# A nanobody against mRNA interferase, side chain by side chain

The surface this nanobody covers on an mRNA interferase from Streptosporangiaceae is built around a tryptophan-bearing strand and the loop leading into it. Beside them lie a glycine-rich loop and some charged residues near the N-terminus. Every structure and binding effect described here is computed, not measured.

The target: MLELRRGDIVYVFLHGRVGFERNDDHYVNGRPALVIQNDGGNSRRSQTIVATLTGARAYKNKPTQVLVGKEELGAGGKDSVIDCGDILTIDRRRINECMGVWASLSPSTMRAVDAALQKSLALPRTS

The starting nanobody: DVQLVESGGGLVQPGGSLRLSCAASESIFRNHAMAWYRQGPGEQRELVAVIAVSGLAEYADSVKGRFTISRDNAKNMVYLLMSNLRPEDTAVYYCNRQNRDPWGQGTQVTVSS

Predicted complex (target, then binder):
């Protein structure tokens, strides 16, 4: 079982989702997703919580979206959007272990994710 | 406690080749994509190449076609074969599980005529 940390990028299989109505395009290795569950949960649970990534064209300047530069997403990566409005609890078996833990986001990017999650979930700001 | 050891750097002429090696502890290596980074003088550390657990590799545009990353999962080793080296490849090279502590001391590559 992978050792997951909050801030890790993994590839996840999300087959069987309804309302997405997407073509079978480009899911060979799964969809990139950011681990957002706290590390206590990551170490103990069979499930984790993720926010999905999409290409930068999906950016709509929403406070729930975070732009991530390709430099954080691996060699040959593309600028992407973390959609903090699309968070999922998944079984760890959905994680593509052939890819492994692919990358980890910087602390500054994770602070932006924290702000976007607060907005998405209507949480009070911490000062 | 030694968890990452890079080696194989040196001085080489432009157009030359080097093979870098990285020995990692199992706890760092297992189930992680592994990467090579480099940091030139006064520069930020930049990603050079990444290799998935399965051996699928991706490269920064600046090194595509010249560098080859590989891994030996049985020995917890990662390699970087660098060919057709250029002066701008001069840097300290680090292996890592993509931006996570701990980091090794790195190995110096100097490309100079």
């Amino acid at each position: 079982m992978l050792e997951l940390r909050r801030g890790d990028i993994v590839y996840v299989f999300l087959h069987g989702r309804v309302g997405f109505e997407r073509n079978d395009d480009h899911y060979v290795n799964g969809r990139p997703a950011l681990v957002i569950q706290n590390d206590g949960g990551n170490s103990r649970r069979s499930q984790t919580i993720v926010a999905t990534l999409t290409g930068a064209r999906a950016y709509k300047n929403k406070p729930t979206q975070v732009l991530v530069g390709k430099e954080e997403l691996g060699a040959g990566g593309k600028d992407s959007v973390i959609d903090c409005g699309d968070i999922l609890t998944i079984d760890r078996r959905r994680i593509n272990e052939c890819m492994g833990v692919w990358a980890s986001l910087s602390p500054s990017t994770m602070r932006a994710v924290d702000a976007a999650l607060q907005k998405s979930l209507a949480l009070p700001r911490t000062s | 406690d030694v968890q990452l050891v890079e080696s194989g750097g040196g001085l080489v002429q432009p157009g030359g080749s080097l093979r870098l090696s990285c020995a990692a502890s199992e706890s760092i290596f297992r189930n992680h994509a592994m990467a090579w980074y480099r940091q030139g003088p006064g520069e930020q550390r930049e990603l050079v190449a990444v290799i998935a657990v399965s051996g699928l590799a991706e490269y920064a545009d600046s090194v595509k076609g010249r560098f080859t990353i590989s891994r030996d999962n049985a020995k917890n080793m990662v390699y970087l074969l660098m060919s057709n080296l250029r002066p701008e490849d001069t840097a300290v090279y680090y292996c890592n599980r993509q931006n996570r502590d701990p980091w090794g001391q790195g190995t110096q590559v100097t490309v100079s005529s």

Numbering is sequential along each chain, without an antibody scheme. Mutations are always in the binder, and each design is compared with the baseline, the best design so far.

## CDR2 and its neighbors

Is the V50→L + Y59→F design a poorer binder than the starting one? V50 rests against target G74 and W102, while Y59 grazes target A75 and G76. Yes, it is predicted to be far poorer. No reliable binding pose emerges, perhaps because leucine is too long for the space beside the tryptophan.

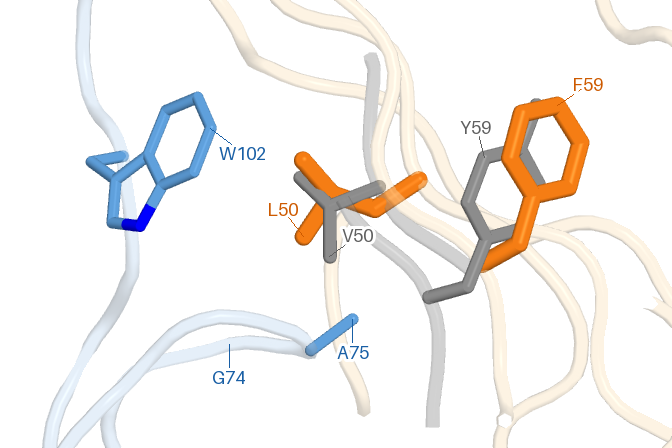
V50→L + Y59→F near target G74, A75 and W102, with old side chains gray, new ones orange and target residues blue. Only one of the repeated predictions is pictured each time, with dashes for its possible hydrogen bonds; the text goes by what most predictions agree on, which may be fewer bonds.

What does L56→I + E58→K + Q98→R do to the strength of the complex? L56 skims target N29, E58 lies against target A75 and W102, and Q98 touches target A103 and hydrogen-bonds to the W102 backbone. The predicted complex weakens. K58 loses target A75, while R98 adds a hydrogen bond to the backbone of target L73. That bond may not repay the cost of bringing a charge into the interface.

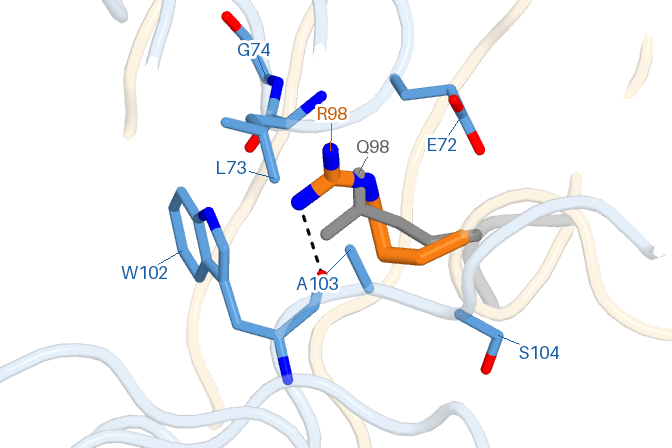
Q98→R beside target L73, W102 and A103.

Does V53→S + Y59→I compromise binding? V53 pairs its backbone with target C98 and leans on target M99, whereas Y59 is peripheral. Yes, predicted binding suffers badly. The nanobody finds no convincing placement, possibly because serine cannot replace valine's hydrophobic contact with the methionine.

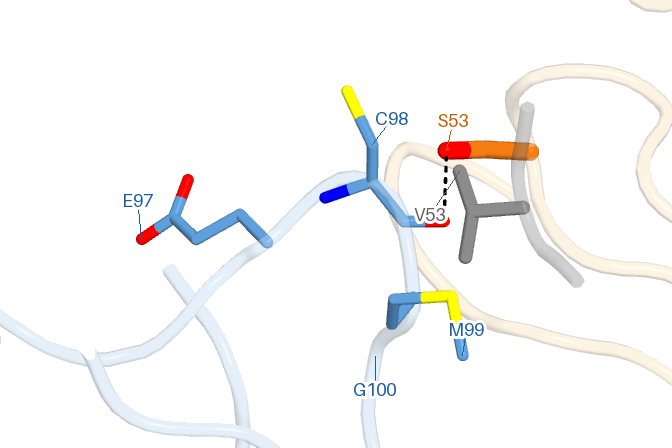
V53→S beside target C98 and M99.

## CDR3 at the rim

Is Y59→Q + Q98→V + R100→D a poorer binder? Y59 skims the glycine-rich loop, and Q98 meets target W102 and A103. R100 forms a salt bridge with target D8 but sits against the like-charged target R5. No, it is a better binder in the prediction, and becomes the baseline. V98 keeps target A103, and D100 has no lasting partner. Binder L56 now reaches target M99, and binder N99 hydrogen-bonds to target E72. A compact, strand-favoring valine may help CDR3 settle, though no single mutation can be credited.

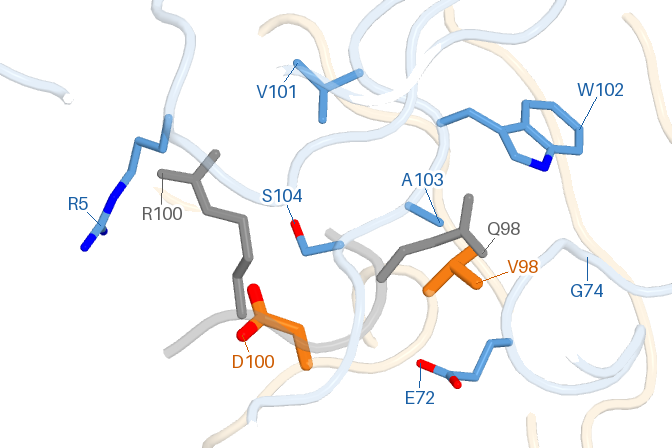
Q98→V + R100→D near target R5, E72 and A103.

What does L56→T + E58→L + N99→P do to the complex? L56 touches target M99, E58 now meets target W102 and bonds to the G76 backbone, and N99 bonds to target E72 and S104. It is predicted to weaken greatly, with no dependable pose. Lost hydrogen bonds are a plausible cause, since leucine's side chain makes none and proline also lacks a backbone NH.

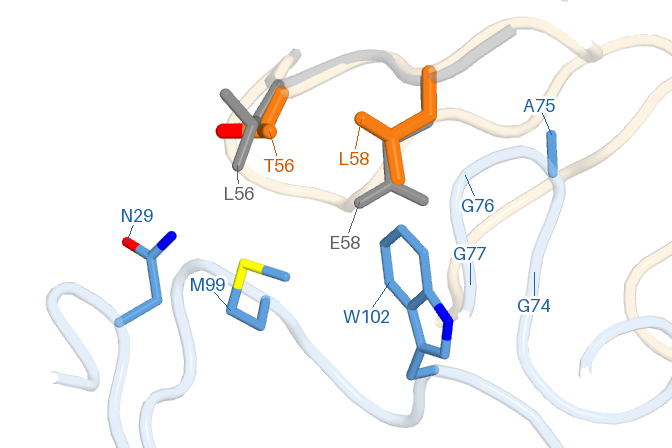
E58→L + L56→T, overlaid on the earlier pose, near target G76, M99 and W102.

## Along the target's central strand

Does A33→G + A52→D compromise binding? Both alanines touch target W102. A33 also pairs its backbone with target V101, and A52 contacts target M99. Yes, modelled binding falls sharply, and the placement becomes uncertain. Removing one methyl group and putting a charge on the other probably spoils this hydrophobic patch.

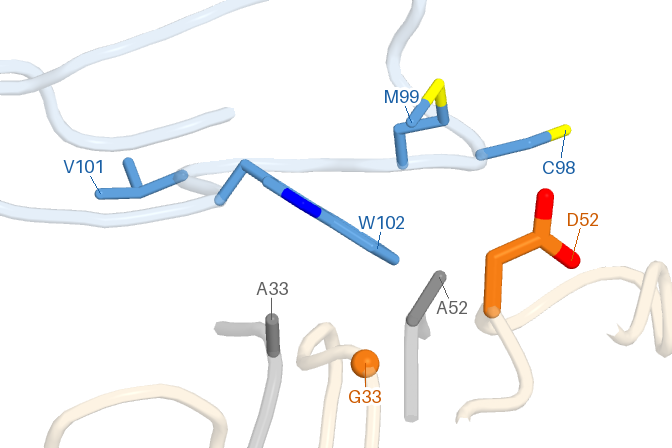
A33→G + A52→D beside target M99, V101 and W102.

Is H32→V + L56→W + V98→N a poorer binder? The old residues rest on target V101, M99 and A103, respectively. Yes, it is expected to be much poorer. Without a trustworthy pose the cause is unclear, though each mutation changes the shape or polarity of a residue facing a nonpolar partner.

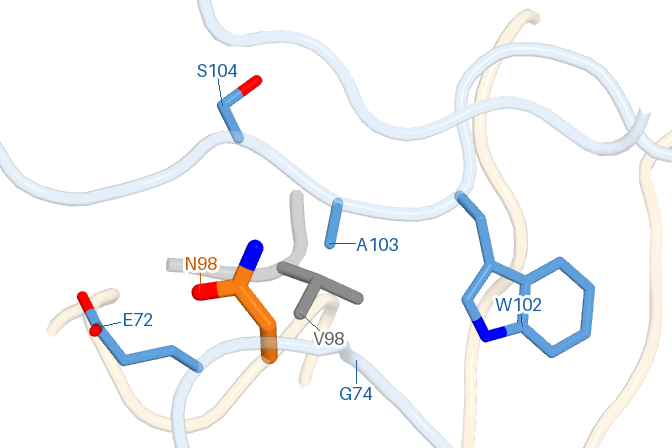
V98→N near target W102, A103 and S104.

How does E58→K + Q59→Y + V98→K affect the strength of the complex? E58 contacts target G76 and W102, Q59 brushes the glycine-rich loop, and V98 sits on target A103. The computed complex is weaker. K58 keeps only target W102, while K98 reaches target G74 and bonds to the L73 backbone. As with arginine earlier, a long cation may suit position 98 poorly.

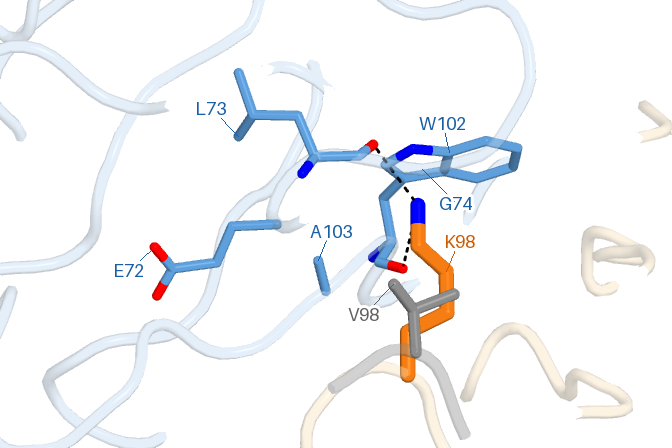
V98→K beside target L73, G74 and A103.

Does A33→V + S54→G undermine binding? A33 meets target V101 and W102, and S54 hydrogen-bonds to target C98 through both backbone and side chain. Yes, severely, according to the prediction, which yields no settled pose. Valine may crowd the tryptophan, and glycine may loosen CDR2.

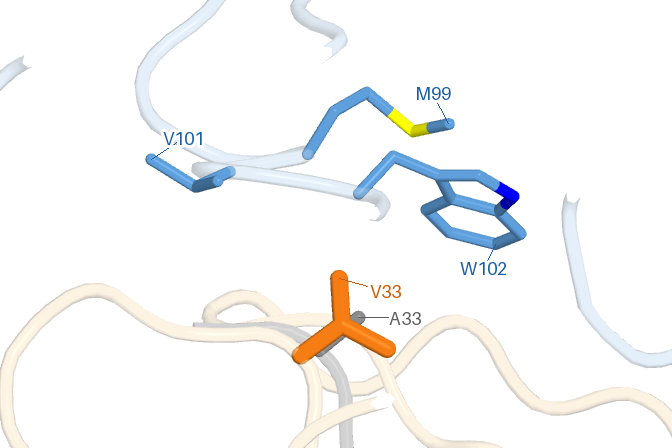
A33→V beside target M99, V101 and W102.

Is A52→I + Q59→F a poorer binder? A52 nestles against target M99 and W102, while Q59 hardly reaches target A75 and G76. Yes, predicted binding is far poorer. No clear pose forms, and a likely explanation is that isoleucine overfills a space suited to alanine.

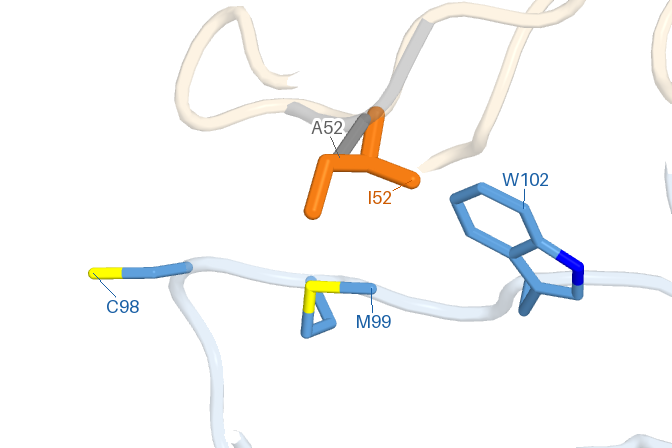
A52→I, overlaid on the earlier pose, near target C98, M99 and W102.

## Both flanks of the target's tryptophan

What does E58→K + V98→R do to the complex? E58 engages target G76 and W102, and V98 covers target A103. The modelled complex is much weaker. R98 trades that contact for target S104 and a salt bridge with target D8, close to target R5. K58 loses the hydrogen bond to target G76, and binder N99 loses its bond to target E72. These losses seem to outweigh the new salt bridge.

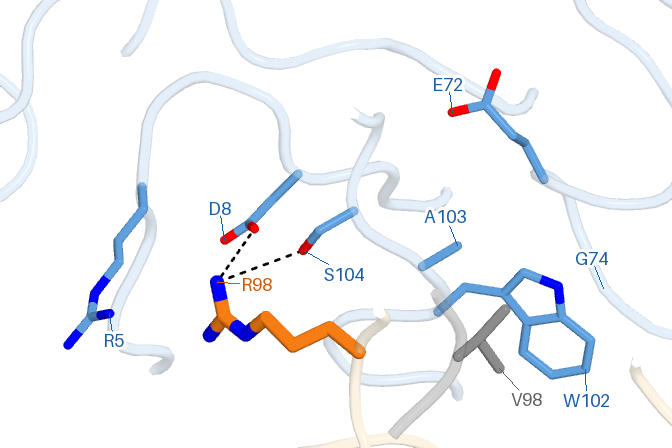
V98→R near target R5, D8 and S104.

Does A33→L + V50→I compromise binding? Both old residues touch target W102, with A33 also at target V101 and V50 at target G74 and A75. Yes, expected binding drops steeply, leaving no credible pose. Both side chains grow, which again suggests there is little spare room around the tryptophan.

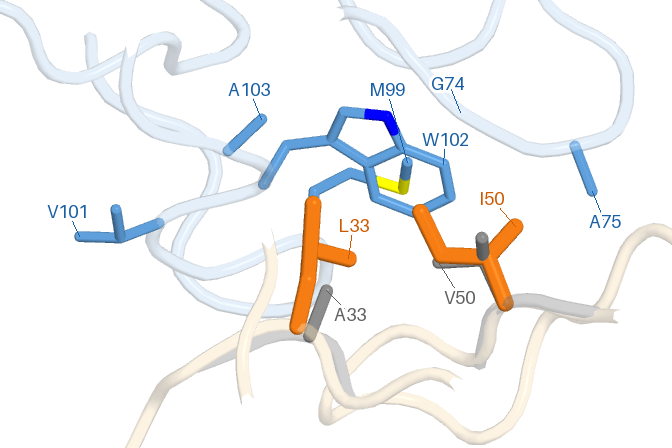
A33→L + V50→I, overlaid on the earlier pose, near target G74, V101 and W102.

Is N31→I + H32→L + V50→W a poorer binder? N31 touches target L2 and pairs its backbone with target V101. H32 leans on that same valine, and V50 sits between target W102 and the glycine-rich loop. Yes, it is computed to be far poorer, and cannot be placed reliably. The bulk of W50 is a natural suspect, although the CDR1 mutations may contribute.

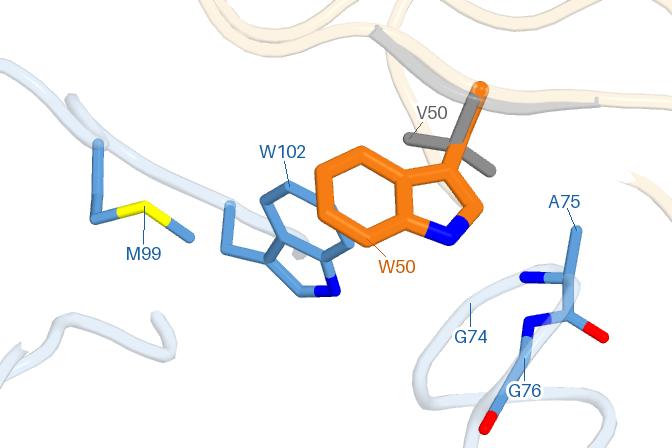
V50→W, overlaid on the earlier pose, near target G74, A75 and W102.

What does E58→R + Q59→Y do to the strength of the complex? E58 touches target W102 and bonds to the G76 backbone, while Q59 only brushes that loop. The predicted complex strengthens, and this design becomes the baseline. R58 stays on target W102 and hydrogen-bonds to target Y11, though binder L56 loses its hold on target M99. The restored Y59 remains peripheral, so arginine's reach is the likelier explanation, but it is not tested alone.

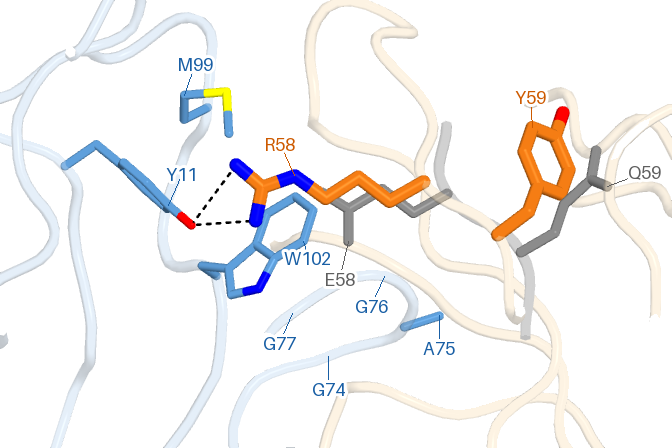
E58→R + Q59→Y near target Y11, G76 and W102.

Does H32→Y + Y59→L compromise binding? H32 rests on target V101, and Y59 grazes target A75 and G76. Yes, the predicted loss is large. Yet Y32 still touches target V101, L59 still grazes target A75, and binder L56 regains target M99. The contacts do not explain this result.

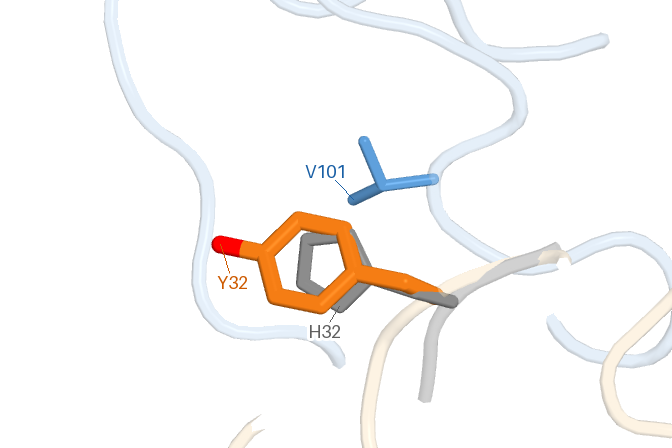
H32→Y beside target V101.

Is S54→M + D100→R a poorer binder? S54 hydrogen-bonds to target C98, while D100 has no stable contact. No, it is predicted to bind better, and both mutations are kept. M54 retains the backbone pairing and packing with target C98. The restored R100 forms a salt bridge with target D8 and bonds to target S104, whose backbone now also pairs with binder V98. These gains may outweigh repulsion from target R5, and the earlier improvement with D100 may have come from its companion mutations.

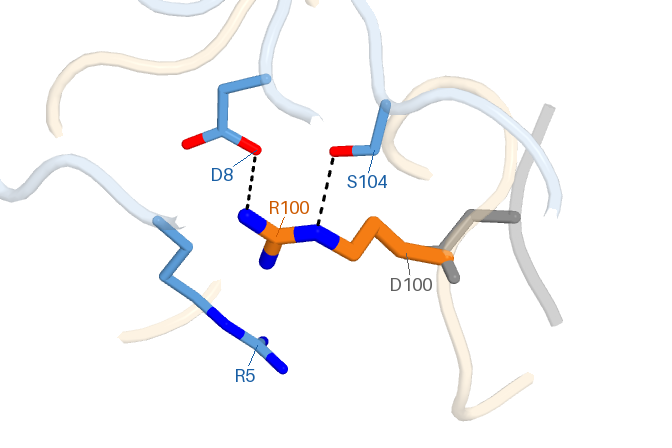
D100→R near target R5, D8 and S104.

## The whole interface

That design is the best overall, with a confidently modelled interface and far better predicted binding than the start. Its net mutations are S54→M + E58→R + Q98→V.

Its sequence: DVQLVESGGGLVQPGGSLRLSCAASESIFRNHAMAWYRQGPGEQRELVAVIAVMGLARYADSVKGRFTISRDNAKNMVYLLMSNLRPEDTAVYYCNRVNRDPWGQGTQVTVSS

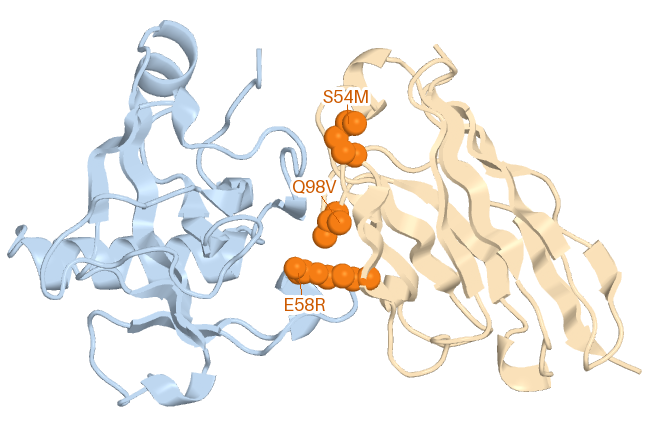
The final complex, with the target pale blue, the binder pale orange and side chains that differ from the start as orange spheres.

The predictions favor a binder that pairs backbone to backbone with the target: N31 and A33 with target V101, V53 and M54 with target C98, and V98 with target S104. Around target W102 and M99, they favor the small hydrophobic side chains of A33, V50, A52 and V53, with H32 retained against target V101. Farther out, they favor compact valine at 98 and polar partners: R58 for target Y11, N99 for the backbone of target E72 and S104, and R100 for target D8.

They argue against extra bulk at binder positions 33, 50 and 52, polar replacements at 52 and 53, proline at 99, and lysine at 58 combined with a long cation at 98. Because every design changes several residues, each preference remains an inference from combinations.